Designing a minibinder for a Chloroflexota monooxygenase

The target is antibiotic biosynthesis monooxygenase from a Chloroflexota bacterium.

Target sequence: MEAARGKPGPITWCAPARALEKPVSELTVIAHITTDPSKTEQFIEIFSENLINVHEEAGCLHYTLHRNTEEPEKLVVVERWTSAEALAEHAVASHMNAMREKAAGMSLNTEVLKFAKIDAPGMPEKSNI

Starting binder sequence: GKKLAPITVDLNRLGKKDYKELYDLVKDFKKDPNIIVEITLKHKYKNKKQYKKGLRKVIKIQNMLKKFKGVVIELVFKYIQ

Co-folded model of the target and the binder:
């Protein structure tokens, strides 16, 4: 592939390369959301209205909103997805776009962390969040 | 095994002429069905108007590319002061 010539435009890309090997497995996601403190309650209401739509996604296994007990503007979404593909479909789902439009300007930062659950043998059903 | 072709798009700089470029790039990669195209759409915004402008571009890209299989889109939206 040719080296870039001058400053690249808004689209950049790399030649196809062998994908990193990952087991086909569920993902646990922790999404940290920092809301504008003056809009936290409105954000929670809008976000909560969309929860049923997310639960209707075939790849959604768990999706709950949590509020930091000491920093009330900070929220966490705890999520479980059947696969990385399912999470990617969620990110661009029409109900997610609609929710983002309603909540525009109410959050200051979102950080999404992805985890593979480490299984311990013999755990009860409560171990599945 | 499958191959990954990562594309990053700066939505703040994406203009009308760039949509054809993106489409043609994805089409070229997808000539090989063993290639997974992973597109990261990045957008920085200061206010609701700029946020919505980025979201409209996301929707347009989704619609433009929906006929291709093996295309995964990720969004990275960041509020700035």
């Amino acid at each position: 592939m040719e080296a870039a010539r001058g400053k690249p435009g808004p689209i950049t890309w790399c030649a196809p390369a062998r994908a990193l090997e990952k087991p086909v497995s569920e993902l646990t996601v922790i999404a940290h959301i920092t809301t504008d403190p003056s809009k936290t309650e409105q954000f929670i209401e809008i976000f909560s209205e969309n929860l049923i739509n997310v639960h209707e996604e075939a790849g959604c296994l768990h999706y709950t909103l949590h509020r930091n007990t000491e920093e009330p503007e900070k929220l966490v979404v705890v999520e479980r997805w059947t696969s990385a593909e399912a999470l990617a479909e969620h990110a661009v789902a029409s109900h997610m776009n609609a929710m983002r439009e309603k909540a525009a300007g109410m959050s200051l930062n979102t950080e999404v962390l992805k985890f593979a659950k480490i299984d311990a043998p013999g755990m009860p059903e409560k171990s599945n969040i | 095994g499958k191959k990954l072709a990562p594309i990053t798009v700066d939505l703040n700089r994406l203009g009308k002429k760039d949509y054809k470029e993106l489409y043609d790039l994805v089409k070229d990669f997808k000539k090989d069905p063993n290639i997974i195209v992973e597109i990261t759409l990045k957008h920085k915004y200061k206010n609701k108007k700029q946020y919505k402008k980025g979201l409209r571009k996301v929707i347009k890209i989704q619609n433009m590319l929906k006929k291709f299989k093996g295309v995964v889109i990720e969004l990275v939206f960041k509020y700035i002061q």

Every structure and effect on binding described here is a computational prediction, not a measurement.

What does Phe29Glu do in the binder's first helix, given that the starting design has no reliable placement on the target and so no assignable contacts? Predicted binding is unchanged. Trading a ring for an acid leaves the placement unresolved, and the start remains the working design.

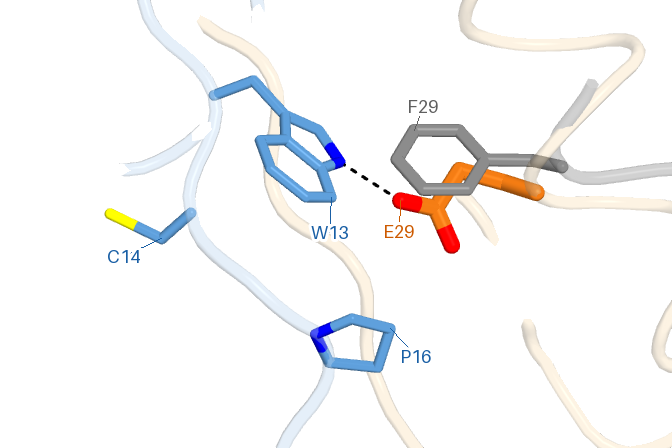
Phe29Glu near target Trp13, Cys14 and Pro16, with the old side chain gray, the new one orange and target residues blue. Throughout, dashed lines are the polar contacts of just the one model drawn; the text counts only contacts that most of the models share.

How does Tyr51Trp fare in the second helix, where the tyrosine has no established partner? It is expected to neither help nor hurt. The binder is still unsettled with the larger ring, and the swap is dropped.

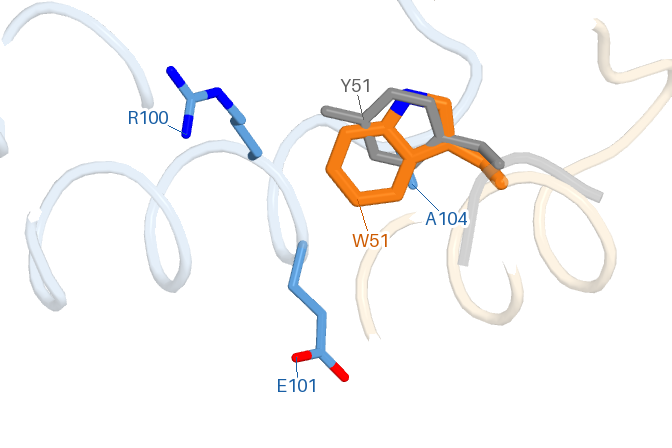
Tyr51Trp beside target Arg100, Glu101 and Ala104.

What about Leu75Glu, which puts a charge in the third strand in place of a leucine with unknown contacts? Predicted binding stays level. No dependable interface emerges, and leucine stays.

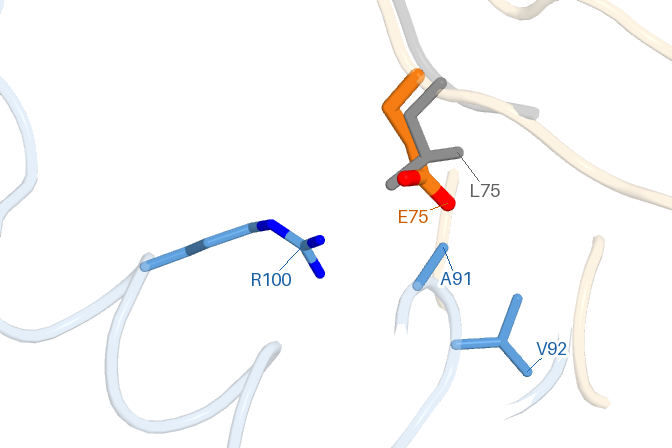
Leu75Glu with target Ala91, Val92 and Arg100.

What follows from Glu21Ala, which trims a first-helix glutamate with no defined partner? It is expected to make no difference. Ala21 grazes target Ile11, probably too lightly to matter, and is not kept.

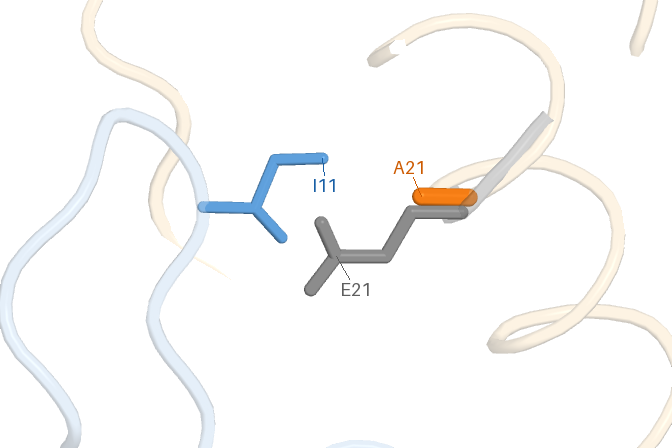
Glu21Ala next to target Ile11.

How does Leu4Met/Ile7Phe do, changing two first-strand residues whose contacts are unresolved? The pair is predicted to diminish binding and is dropped. Placement remains uncertain, so contacts cannot explain the loss.

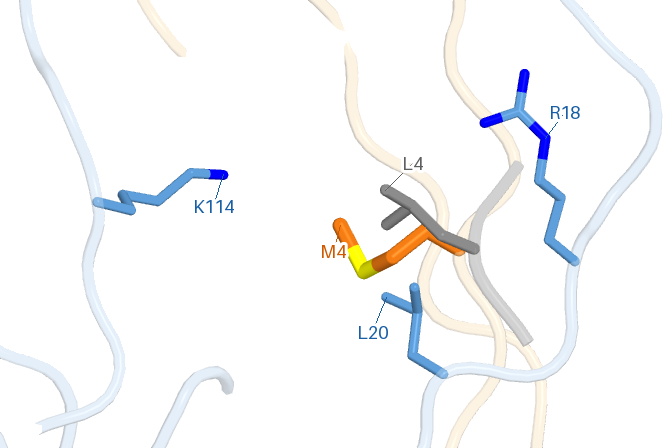
Leu4Met near target Arg18, Leu20 and Lys114, with the old binder laid onto the new pose.

What if those same unplaced residues undergo Leu4Phe/Ile7Leu? This is expected to hurt as well, again without a defined interface. The strand may prefer its original side-chain shapes, which are retained, but neither trial separates the two positions.

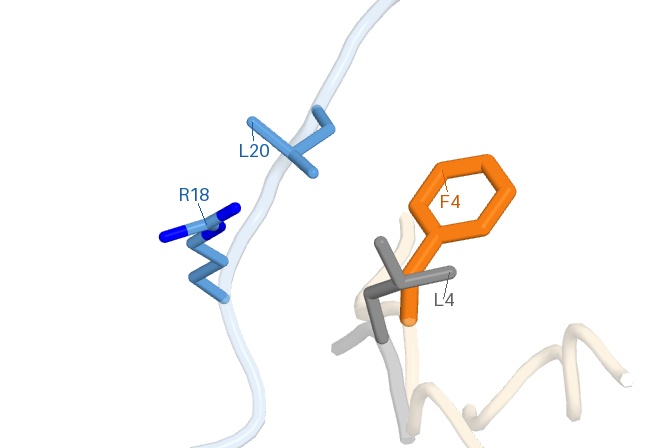
Leu4Phe near target Arg18 and Leu20, with the old binder overlaid on the new pose.

What does Lys3Ile/Pro6Asn do at two other first-strand sites without known partners? Predicted binding holds steady. The binder still finds no clear seat, and the pair is set aside.

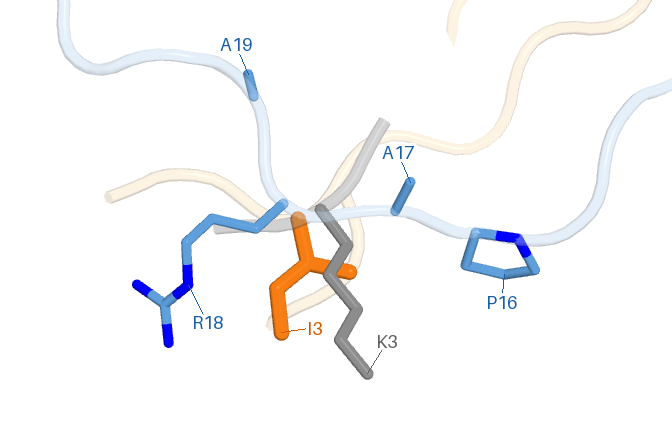
Lys3Ile alongside target Pro16, Ala17, Arg18 and Ala19.

How does Gly1Ser/Tyr45Phe fare, altering the binder's N-terminus and second strand, neither with established contacts? It is predicted to boost binding and becomes the working design. The binder now has a defined placement, with Ser1 hydrogen bonding to target Arg18 and Phe45 brushing target Ser107. Adding one hydroxyl or removing the other may favor this arrangement, but neither swap can be credited alone.

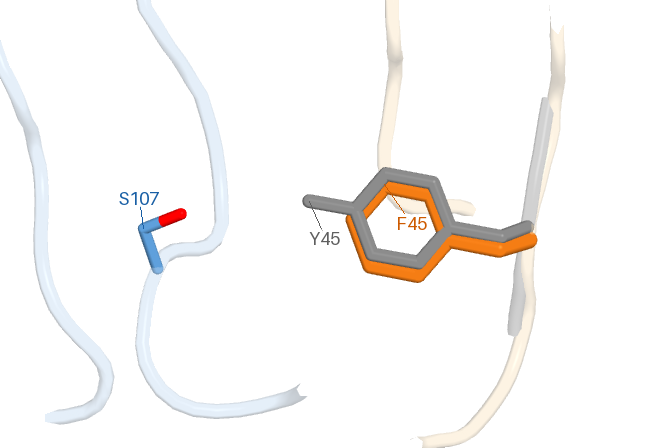
Tyr45Phe beside target Ser107.

What happens with Lys52Tyr/Tyr79Ile, when the second helix's Lys52 lies against target Glu101 and Ala104, and the third strand's Tyr79 against target Leu108? The pair is expected to hurt and is discarded. The placement becomes uncertain again, possibly through losing a positive charge beside the glutamate, a broad ring against the leucine, or both.

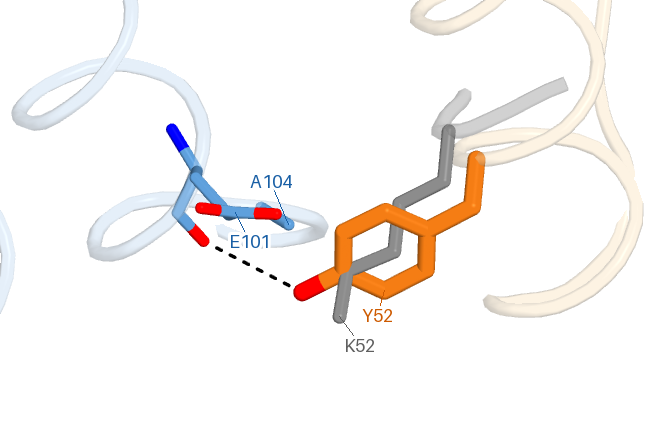
Lys52Tyr with target Glu101 and Ala104.

What does Ser1Asp do where the serine hydrogen bonds to target Arg18? Predicted binding is about the same, so Ser1 stays. Aspartate forms a salt bridge with that arginine, but at a chain end, flexibility and competition from water may offset the attraction.

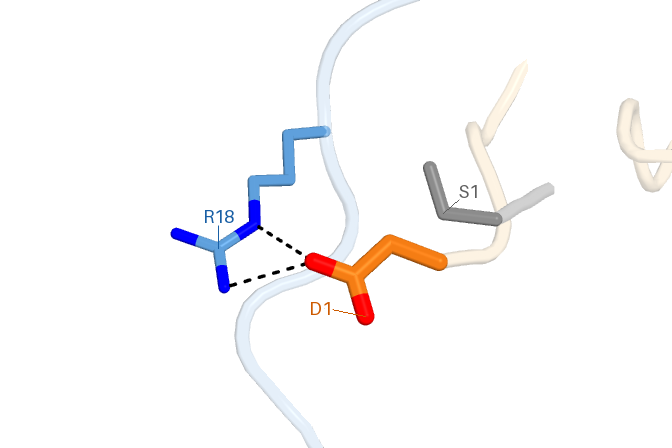
Ser1Asp next to target Arg18.

How does Lys3Tyr fare, replacing a first-strand lysine that rests on target Pro16 and Ala17? It is predicted to boost binding greatly and is carried forward. Tyr3 lies against target Ala17 and Arg18. A neutral ring plausibly suits the arginine better than another positive charge does, and offers it a flat surface. Isoleucine also removed that charge earlier, without benefit, though together with Pro6Asn and in an unsettled binder.

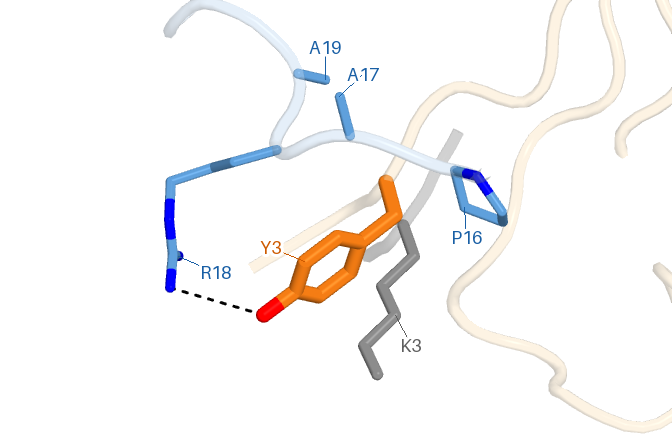
Lys3Tyr alongside target Pro16, Ala17, Arg18 and Ala19.

What comes of Gln62Glu/Leu75Phe, when the second helix's Gln62 touches target Val92 and hydrogen bonds to target Asn97, while Leu75 meets target Arg100? The pair is expected to hurt badly and is dropped. Both new residues keep those contacts, though binder Val72 loses touch with target Ala88. A partly buried charge or crowding by the ring could be responsible, but the contacts do not settle it.

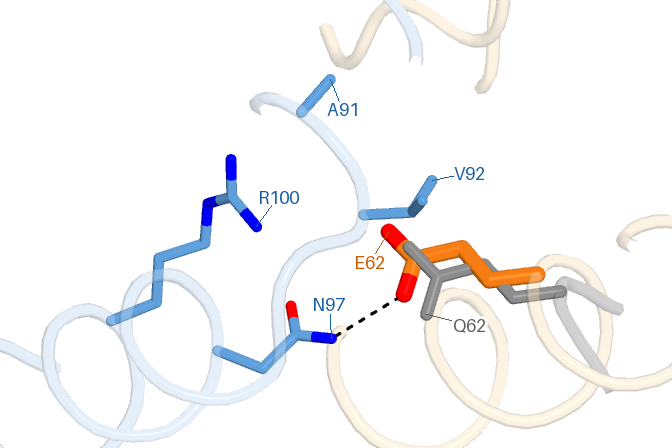
Gln62Glu among target Ala91, Val92, Asn97 and Arg100.

What about Leu14Phe/Lys48Ala, changing a loop leucine that touches target Ile11 and a second-helix lysine that touches target Ala104? The pair is expected to help and joins the working design. Phe14 covers target Pro10 as well as Ile11, Ala48 still meets Ala104, and binder Val9 loses its contact with Ile11. Wider nonpolar coverage may contribute, as may shedding a long, flexible side chain.

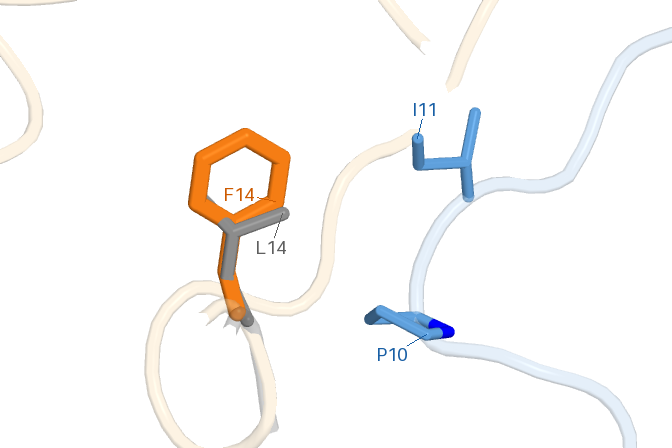
Leu14Phe beside target Pro10 and Ile11.

What does Val72Tyr do in the third strand, where the valine now has no consistent target partner? Predicted binding is unmoved, and valine stays. Tyr72 reaches target Glu85 and Ala88, which suggests that extra contact in this area is worth little.

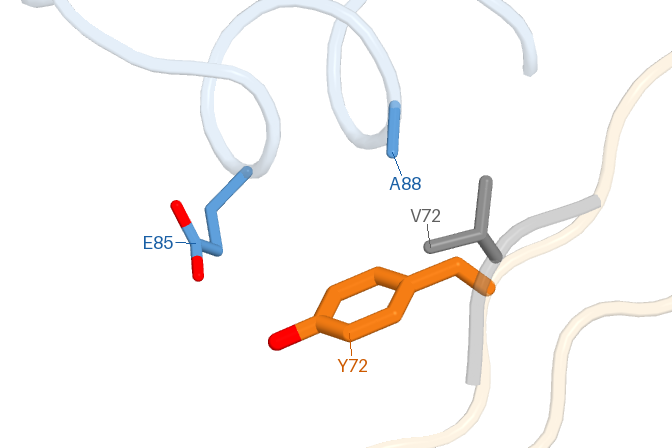
Val72Tyr with target Glu85 and Ala88.

How does Phe29Gln fare, now that the binder's ring sits against target Trp13 and Pro16? It is expected to be neutral and is not adopted. Glutamine only skims those residues, so close contact here appears dispensable.

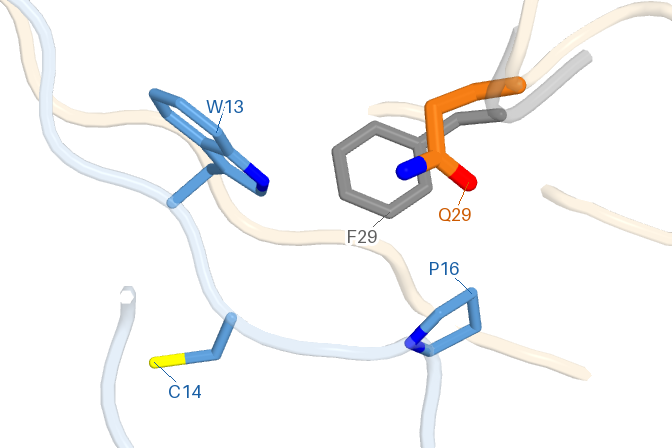
Phe29Gln near target Trp13, Cys14 and Pro16.

What follows from Pro6Ala/Ile35Val, when Pro6 touches target Cys14 and shares a backbone hydrogen bond with it, and the second strand's Ile35 meets target Pro16? Predicted binding is similar, and the working design stands. Ala6 keeps only the hydrogen bond, Val35 still reaches Pro16, and binder Leu22 parts from target Ile11. The backbone pairing may matter more than the lost packing.

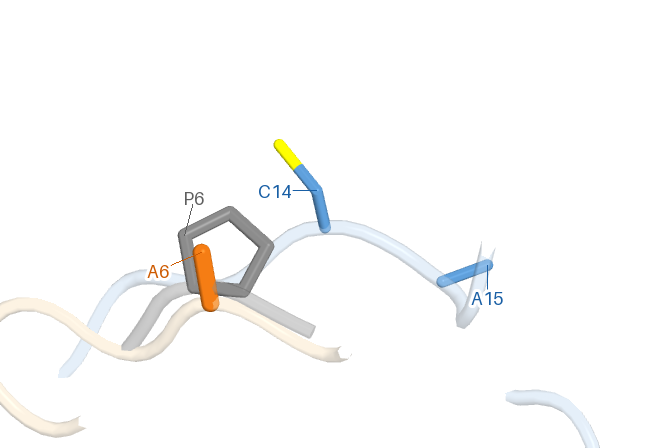
Pro6Ala beside target Cys14 and Ala15.

What does Ala48Lys/Gln62Asn do, with Ala48 against target Ala104 and Gln62 engaging target Val92 and Asn97? It is predicted to diminish binding sharply and is discarded. Lys48 still touches Ala104 and Asn62 still touches Val92, but the hydrogen bond to Asn97 is gone, probably because asparagine is shorter. Both large setbacks involve position 62, although neither isolates it, and the restored lysine may share the blame here.

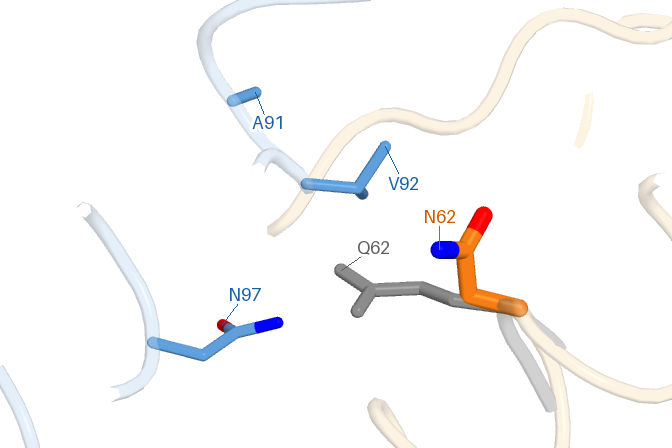
Gln62Asn with target Ala91, Val92 and Asn97.

How does Pro6Ala/Arg13Lys fare, when Pro6 pairs with target Cys14 and the binder's loop residue Arg13 hydrogen bonds to the backbone of target Pro8 while touching target Gly9 and Pro10? No real change in binding is predicted, and the pair is not kept. Ala6 preserves the backbone bond, while Lys13 touches only Pro10. Binder Tyr51 gains contact with target Gly105, and binder Ala5 and Leu22 lose target Pro16 and Ile11, respectively. These shifts may be minor or may cancel out.

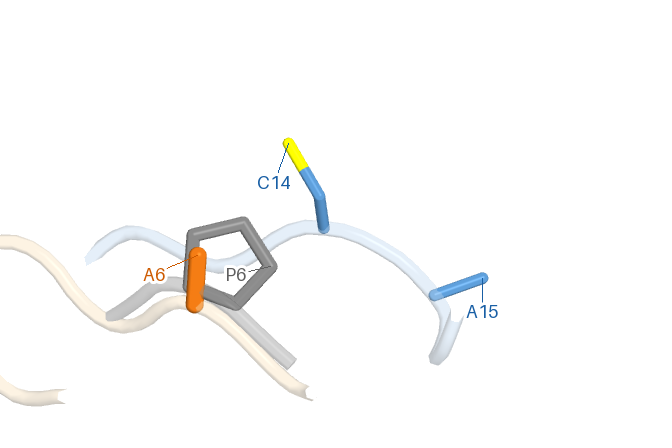
Pro6Ala with target Cys14 and Ala15.

The best design carries Gly1Ser/Lys3Tyr/Leu14Phe/Tyr45Phe/Lys48Ala. It has a confidently modelled interface and is predicted to bind far better than the start.

Final binder sequence: SKYLAPITVDLNRFGKKDYKELYDLVKDFKKDPNIIVEITLKHKFKNAKQYKKGLRKVIKIQNMLKKFKGVVIELVFKYIQ

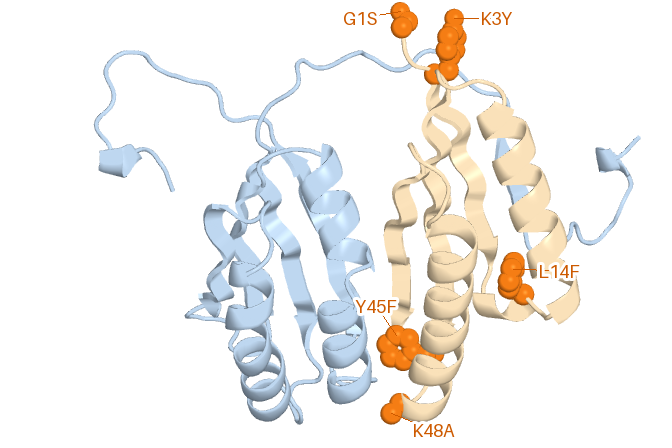
The final complex, with the target pale blue, the binder pale orange and side chains that differ from the start as orange spheres.

The predictions favor a binder that lays a strand along the target's N-terminal stretch. Binder residues 2, 4, 6, 8 and 10 make backbone hydrogen bonds to target Ala19, Ala17, Cys14, Thr12 and Pro10, respectively. The clearest side-chain preference is tyrosine over lysine at position 3, where in the final model it both lies against target Arg18 and hydrogen bonds to it. An aromatic residue at 14 with a small one at 48 is favored as a pair, as is serine at 1 with phenylalanine at 45.

On the evidence of paired swaps, the predictions also favor keeping glutamine's long neutral amide at 62 for target Asn97, leucine at 75 against target Arg100, a positive charge at 52 for a salt bridge with target Glu101, and tyrosine at 79 against target Leu108. They argue against charging or shortening residue 62, at least with the accompanying swaps tried, and against reshaping Leu4 and Ile7 together. A salt bridge at position 1 or a larger side chain at 72 adds an interaction without improving predicted binding.